Interviewer: How does a minibinder grip an exposed strand whose greasy side chains lie among charged ones? That is the problem at this site on a nucleotidyltransferase from unclassified Elusimicrobiota.

The target is: MGNNKFFRPDFKTLCELLNRYKVRYLVFGAWAGIIYGLPRTTLDVDIIIDKTEENCQKLIESLSNIGAGIAKELTPNEILKTKVFMFADMIKVDIFTETYGVKNFNEVYKRSKEVNFEGIKIPVISYKDFLKTKNTDRPKDKEDLKILKKLKVKF

The starting binder is: MKYKPKDKEWAFIERLKEALDDYDFEEYDIPLFSFKKSKSGGRIFRIDEEVFEKFIEKLEEEGNFEEVLNLLKNDFEKFLEFIKKLL

Modelled complex:
């Protein structure tokens, strides 16, 4: 296996594709944690999308540029009927239409934070809404919540 | 101990994500999952919303939610046997 960086699409490349196709989405999960200052790394990208036929079609078109284009085999209706959607190729993307603490995409999106990440604009779940997604019984989420609250208090 | 419905769903989804990292599902007759794979190794996993809702309702009726989460963590083969019987 060579040292060719061009065969490892990453978080930036995914968000550029989503932005290019005007997908309505929000970043949350591990990458939102990294953006808010959690000391961690991840190969997974977690996004919440607007659950409309038009947006699902845009999502399919954007994801069809990854790898050999397995997303081309999807229809918007399949995504609309989906509770859990995991896409895995050169990058792992977990796609949600709702999750713990996030029930209304339009309202959560309105509160979201637009972050400049390496020259591109990325819509990220708000700090407040992100904390709601971490308020679970999982030890990993409890640890993250503790760290996030300490970072906030430093101001 | 009982979870609120949303907490149970989220706990299951997060645990499922962890379990799927440990297993490479090429072709499985799993009533809960829909799976697509390309020759290049791209993969799509989906759980249909109606199937998921029925699954959660059944677990609540039987009070088995903690058992299912434990099976997902510790014995994926038994988890699969369980969901085949349930669905």
């Amino acid at each position: 296996m060579g040292n060719n960086k061009f065969f490892r699409p990453d978080f930036k490349t995914l968000c550029e594709l989503l932005n290019r196709y005007k997908v309505r989405y929000l970043v949350f999960g591990a990458w939102a944690g990294i953006i808010y200052g959690l000391p961690r790394t991840t190969l997974d990208v977690d996004i919440i999308i607007d659950k409309t036929e038009e947006n699902c079609q845009k999502l399919i078109e954007s994801l069809s540029n990854i790898g050999a284009g397995i997303a081309k085999e999807l229809t918007p209706n399949e995504i609309l009927k989906t509770k859990v959607f995991m896409f895995a190729d050169m990058i792992k993307v977990d796609i949600f239409t709702e999750t713990y603490g996030v029930k209304n995409f339009n309202e959560v999106y309105k509160r979201s934070k637009e972050v400049n990440f390496e020259g591109i604009k990325i819509p990220v779940i708000s700090y407040k809404d992100f904390l709601k997604t971490k308020n679970t019984d999982r030890p990993k989420d409890k640890e993250d919540l503790k760290i996030l609250k300490k970072l906030k208090v430093k101001f | 101990m009982k979870y609120k419905p949303k907490d149970k769903e989220w706990a299951f989804i997060e645990r499922l994500k962890e379990a799927l990292d440990d297993y490479d599902f090429e072709e499985y007759d799993i009533p809960l999952f829909s799976f697509k794979k390309s020759k290049s190794g791209g993969r799509i996993f989906r759980i249909d919303e109606e199937v998921f809702e029925k699954f959660i309702e059944k677990l609540e009726e039987e009070g088995n939610f903690e058992e299912v989460l434990n099976l997902l963590k510790n014995d994926f083969e038994k988890f699969l046997e369980f969901i085949k019987k349930l669905l």

Designer: The binder's second strand pairs with the target's backbone between Lys83 and Ala88, while its first helix covers target Val84, Met86 and Phe96. These structures and binding effects are model predictions, and experiments might show otherwise. Each design edits the parent, meaning the best binder so far.

Interviewer: What comes of glutamate 14 to aspartate, lysine 17 to arginine, phenylalanine 45 to threonine and glutamate 49 to methionine?

Designer: Predicted affinity is about unchanged, so the parent stays. On the first helix, Asp14 and Arg17 preserve the salt bridges to target Arg138, Asp46 and Asp94. Thr45 and Met49 keep their backbone hydrogen bonds, which may cushion losing the bridge to target Lys51.

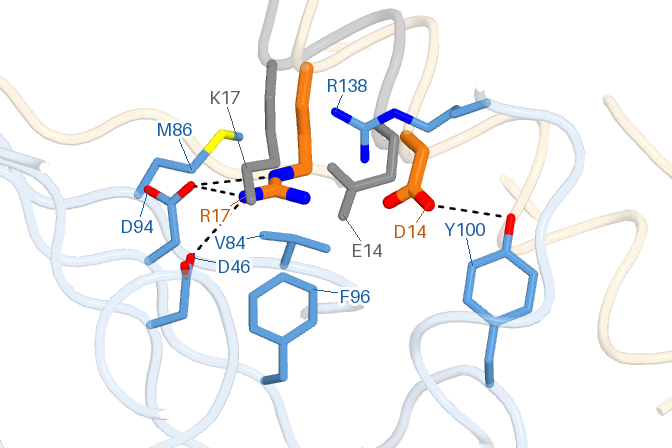
Lysine 17 to arginine and glutamate 14 to aspartate, old side chains gray and new orange, with target Asp46, Asp94 and Arg138 in blue. Each close-up shows one of several predicted models, with close polar atoms joined by dashes; the text follows the consensus of the predictions, so the two can differ.

Interviewer: And isoleucine 13 to phenylalanine, arginine 43 to isoleucine, phenylalanine 45 to leucine and aspartate 48 to leucine?

Designer: The modelled interface deteriorates. Strand pairing survives, but helix residue 13 trades target Phe96 for Met86 and Asp94. A ring may fit poorly there, though no edit is isolated.

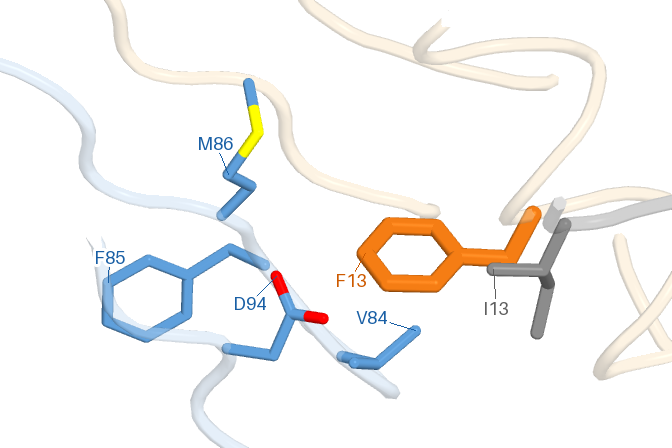
Isoleucine 13 to phenylalanine near target Val84, Met86 and Asp94, with the old binder overlaid on the new pose.

Interviewer: What about tyrosine 3 to arginine, tryptophan 10 to methionine, lysine 17 to alanine and arginine 46 to serine?

Designer: Predicted affinity is lower. Met10 misses target Phe96, Ala17 cannot bridge to the target's aspartates, and Ser46, on the pairing strand, loses target Glu78 and Phe85. Shortening those two basic side chains plausibly contributes.

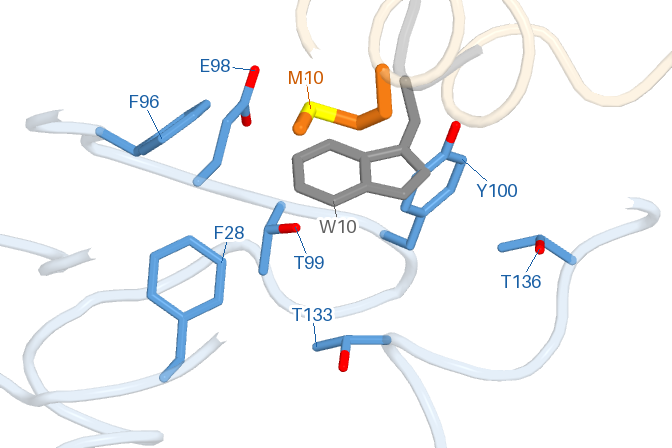
Tryptophan 10 to methionine beside target Phe96, Thr99 and Tyr100.

Interviewer: Lysine 37 to phenylalanine with isoleucine 47 to tryptophan?

Designer: That pair is predicted to diminish binding sharply. Position 37 only grazes the target, but 47 loses its backbone bonds to target Lys83 and Val84, suggesting that the bulky indole disrupts strand pairing.

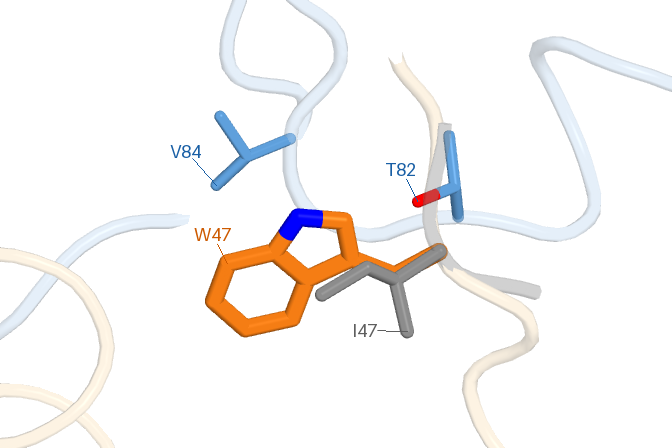
Isoleucine 47 to tryptophan beside target Thr82 and Val84.

Interviewer: How about glycine 41 to alanine and aspartate 48 to methionine?

Designer: Predicted affinity is far lower, and the binder cannot be placed reliably. Both strand positions have little target contact in the parent, so contacts don't explain this.

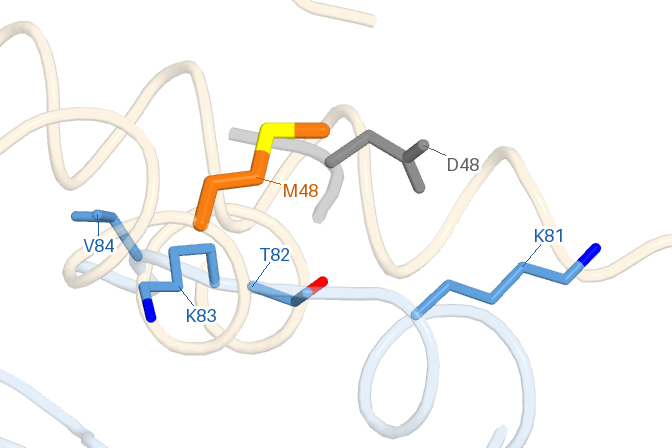
Aspartate 48 to methionine, overlaid on the parent's pose near target Lys81 and Lys83.

Interviewer: And lysine 37 to tryptophan with isoleucine 47 to valine?

Designer: This design's modelled interface deteriorates. Trp37 stays peripheral and Val47 keeps the pairing, but binder Arg46 loses its salt bridge to target Glu78 and Ser38 leaves target Ile70. The cost may be indirect.

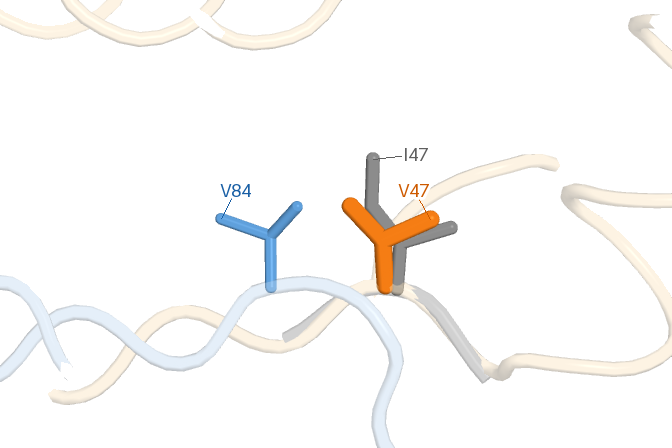
Isoleucine 47 to valine beside target Val84.

Interviewer: What follows from glutamate 9 to alanine and isoleucine 44 to glycine?

Designer: Much lower predicted affinity. Ile44 nestles among target Ile70, Leu74, Phe85 and Phe87, and glycine probably leaves that hydrophobic patch unfilled while loosening the strand. Ala9 also forfeits a salt bridge to target Lys83.

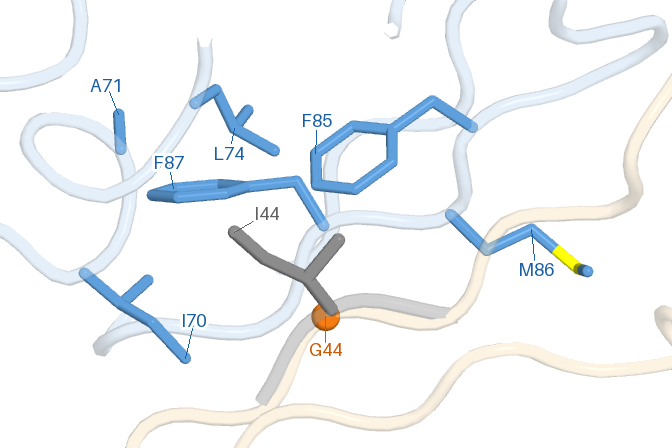
Isoleucine 44 to glycine among target Ile70, Leu74, Phe85 and Phe87.

Interviewer: Glycine 42 to tryptophan and arginine 43 to methionine?

Designer: They are predicted to diminish binding. Both add packing along the strand, with Met43 reaching target Met86, but the binder's Leu20 loses that same methionine and Lys17 loses contacts too. The strand may gain at the helix's expense.

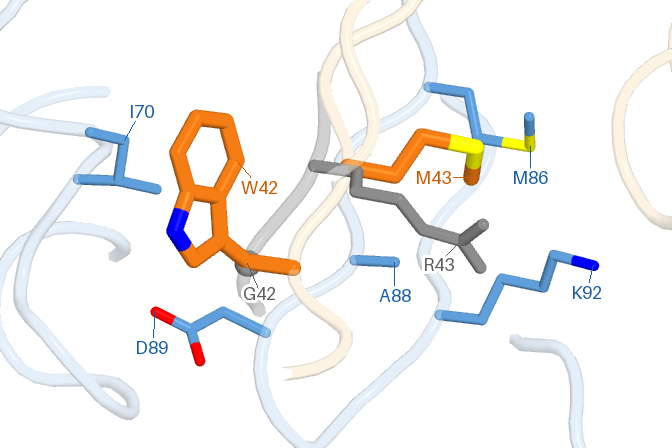
Arginine 43 to methionine and glycine 42 to tryptophan near target Ile70, Met86 and Asp89.

Interviewer: What about glutamate 18 to glutamine and aspartate 21 to phenylalanine?

Designer: Predicted affinity holds about level, and the parent stays. These helix positions give up salt bridges to target Arg138 and Lys92. Phe21 rests against that lysine and removes a negative charge near target Asp44, which may compensate.

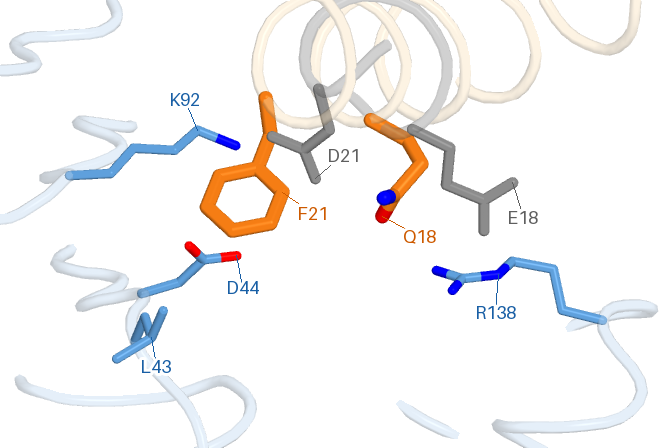
Aspartate 21 to phenylalanine and glutamate 18 to glutamine near target Asp44, Lys92 and Arg138.

Interviewer: Take aspartate 7 to asparagine, arginine 43 to leucine, arginine 46 to valine and phenylalanine 52 to arginine.

Designer: The modelled interface deteriorates severely, leaving no trustworthy pose. Valine cannot reproduce Arg46's side-chain hydrogen bonds, and Arg52 would put a positive charge near target Lys83, but both explanations are conjecture.

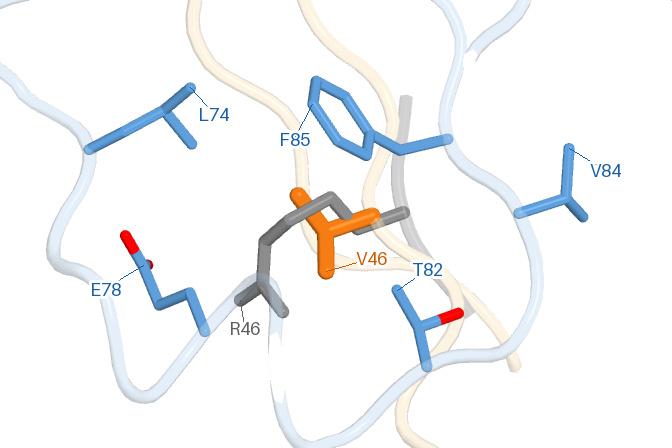
Arginine 46 to valine near target Glu78, Thr82 and Phe85.

Interviewer: And glutamate 14 to valine with arginine 46 to lysine?

Designer: Predicted affinity is lower. Val14 still touches target Arg138, without the salt bridge. Lys46 keeps the bridge to target Glu78 but loses hydrogen bonds to that residue's backbone and to target Thr82, suggesting that arginine's branched head offers more than charge.

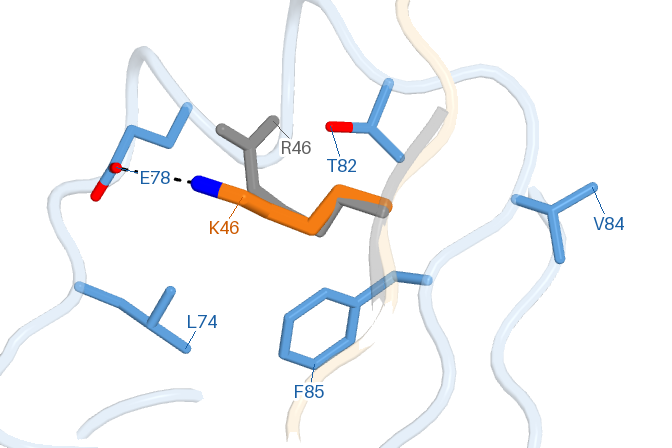
Arginine 46 to lysine near target Glu78, Thr82 and Phe85.

Interviewer: What about lysine 6 to leucine, aspartate 7 to proline, tryptophan 10 to aspartate and glutamate 14 to isoleucine?

Designer: Together they are predicted to boost binding, and this design becomes the parent. In the opening loop, Leu6 gives up a salt bridge but removes a positive charge near target Lys83 and reaches target Thr136. Pro7 and Asp10 stay against target Tyr100, while Ile14 makes little contact. Binder Tyr3 gains packing too, so a better seated loop may outweigh the lost tryptophan contacts.

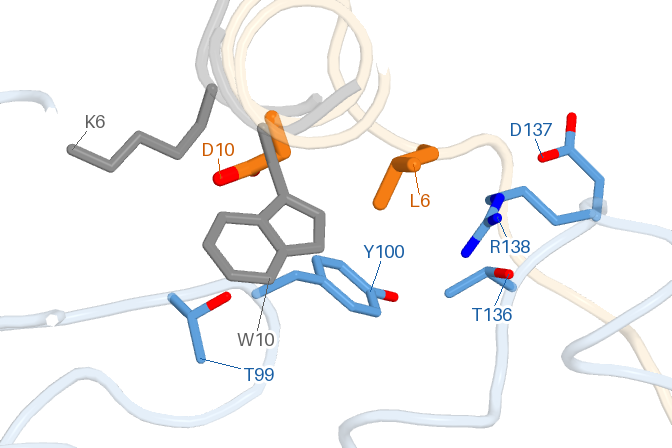
Lysine 6 to leucine and tryptophan 10 to aspartate near target Tyr100 and Thr136, with the old binder overlaid on the new pose.

Interviewer: Lysine 37 to isoleucine and phenylalanine 45 to isoleucine?

Designer: The modelled interface improves, and both edits join the parent. Their contacts don't explain why: Ile37 only brushes target Ile70, and Ile45 loses packing while keeping its backbone bond to target Met86. Isoleucine favors strands, so it may steady the binder's sheet.

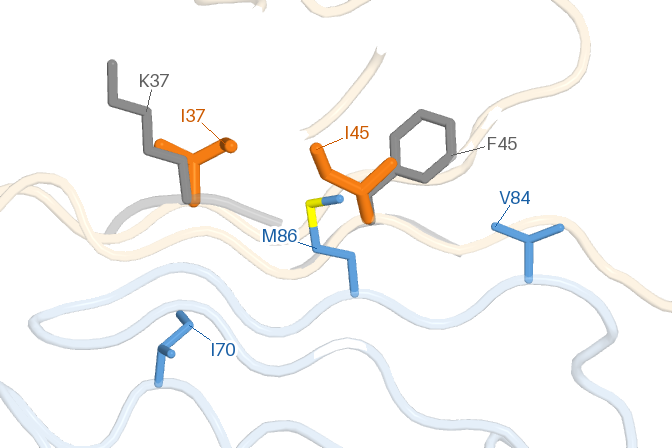
Phenylalanine 45 to isoleucine and lysine 37 to isoleucine with target Ile70, Val84 and Met86.

Interviewer: How do aspartate 10 to asparagine, isoleucine 14 to valine, lysine 36 to methionine and aspartate 48 to tyrosine fare?

Designer: Predicted affinity is far lower. Asn10 gains hydrogen bonds, but Met36, on the first strand, loses target Leu74 and the salt bridge to target Glu78. That may matter, as may replacing Asp48, despite its scant contact.

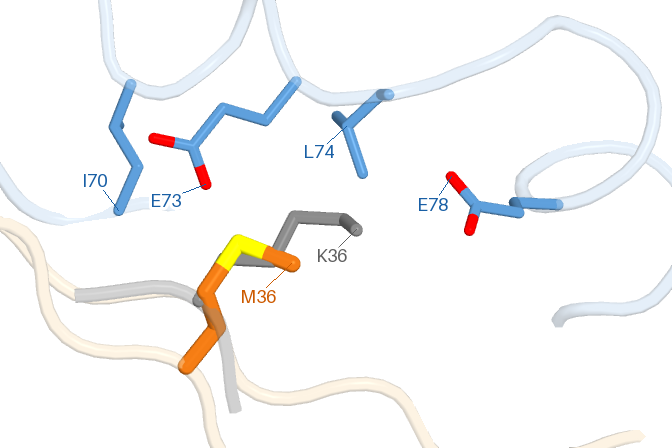
Lysine 36 to methionine near target Ile70, Glu73, Leu74 and Glu78.

Interviewer: And lysine 17 to arginine with phenylalanine 52 to leucine?

Designer: The pair is predicted to diminish binding. Arg17 exchanges hydrogen bonds to the target's backbone for salt bridges, while Leu52, on the second helix, nearly loses target Lys83. Arg17 appears in an earlier neutral design, which tentatively implicates the missing ring.

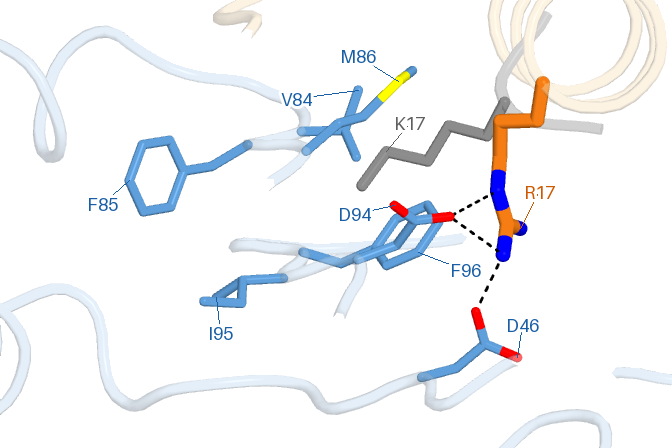
Lysine 17 to arginine near target Asp46, Asp94 and Phe96.

Interviewer: Arginine 46 to phenylalanine and aspartate 48 to histidine?

Designer: The modelled interface deteriorates greatly. Phe46 retains packing but has no salt bridge or hydrogen bonds for target Glu78 and Thr82, so bulk alone seems insufficient. His48 hardly meets the target, yet could share the blame.

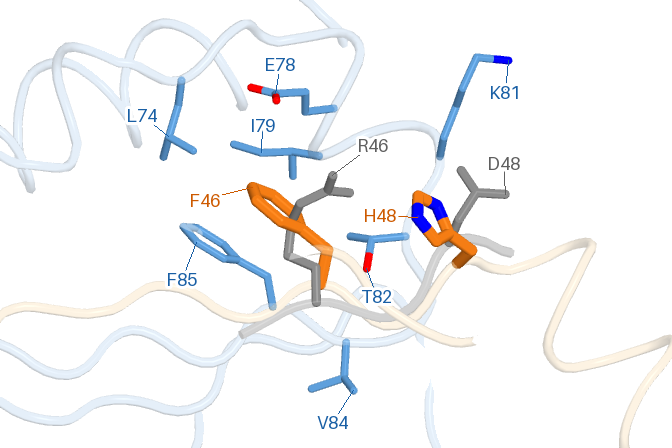
Arginine 46 to phenylalanine and aspartate 48 to histidine near target Glu78, Lys81 and Thr82.

Interviewer: What of leucine 6 to glycine, isoleucine 14 to alanine, glutamate 49 to glycine and lysine 73 to threonine?

Designer: Predicted affinity is much lower. Gly6 loses packing against target Tyr100 and Thr136, and Gly49 loses the bridge to target Lys51. The earlier Met49 design tolerates losing that bridge, so lost loop packing or glycine's flexibility seems the likelier cause.

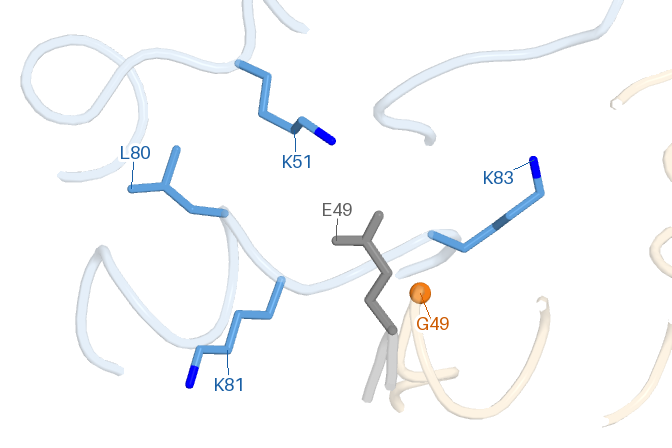
Glutamate 49 to glycine near target Lys51 and Lys81.

Interviewer: And proline 5 to leucine, isoleucine 13 to threonine, leucine 69 to isoleucine and lysine 73 to arginine?

Designer: These are predicted to diminish binding steeply, with no dependable placement. Of the original residues, only Ile13 steadily touches the target, at Lys83 and Val84. Polar threonine may suit that spot poorly, or the other edits may disturb the fold.

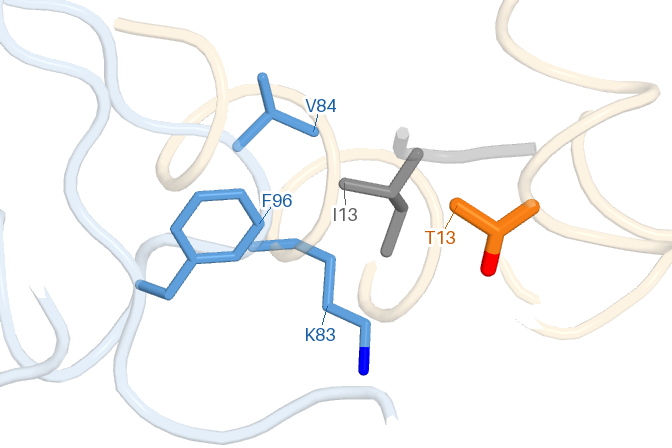
Isoleucine 13 to threonine, overlaid on the parent's pose near target Lys83, Val84 and Phe96.

Interviewer: Which design comes out best overall?

Designer: The one carrying Leu6, Pro7, Asp10, Ile14, Ile37 and Ile45. Its predicted affinity is higher than the starting binder's, and its interface is modelled confidently.

Its sequence is: MKYKPLPKEDAFIIRLKEALDDYDFEEYDIPLFSFKISKSGGRIIRIDEEVFEKFIEKLEEEGNFEEVLNLLKNDFEKFLEFIKKLL

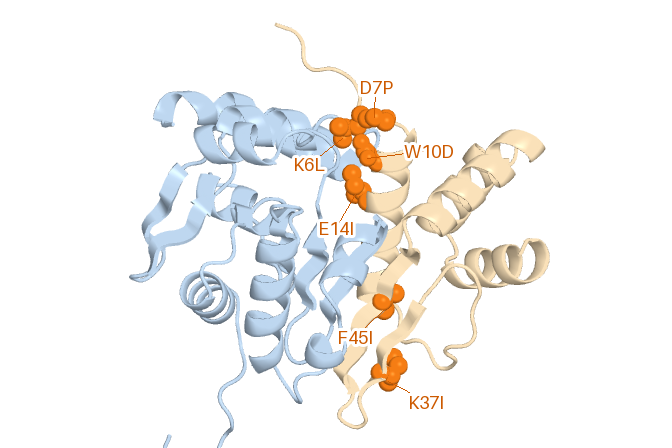
The final complex, target pale blue and binder pale orange, with side chains that differ from the start as orange spheres.

Interviewer: So what does this target want from a binder?

Designer: The predictions favor a paired strand with Ile44 in the hydrophobic patch, Ile47 against target Val84, and Arg46 bonding to target Glu78 and Thr82. Around it they favor Lys36 near that glutamate, Phe52 against target Lys83, and strand-friendly isoleucines at 37 and 45. On the first helix they favor aliphatic Ile13 and Leu20 flanking the long, basic Lys17, with Leu6 seating the loop by target Tyr100.

Since the edits come in groups, each preference is an inference. Still, the predictions argue against glycine at packing positions, big rings at 13 or 47, and replacing Arg46 or the inconspicuous Asp48.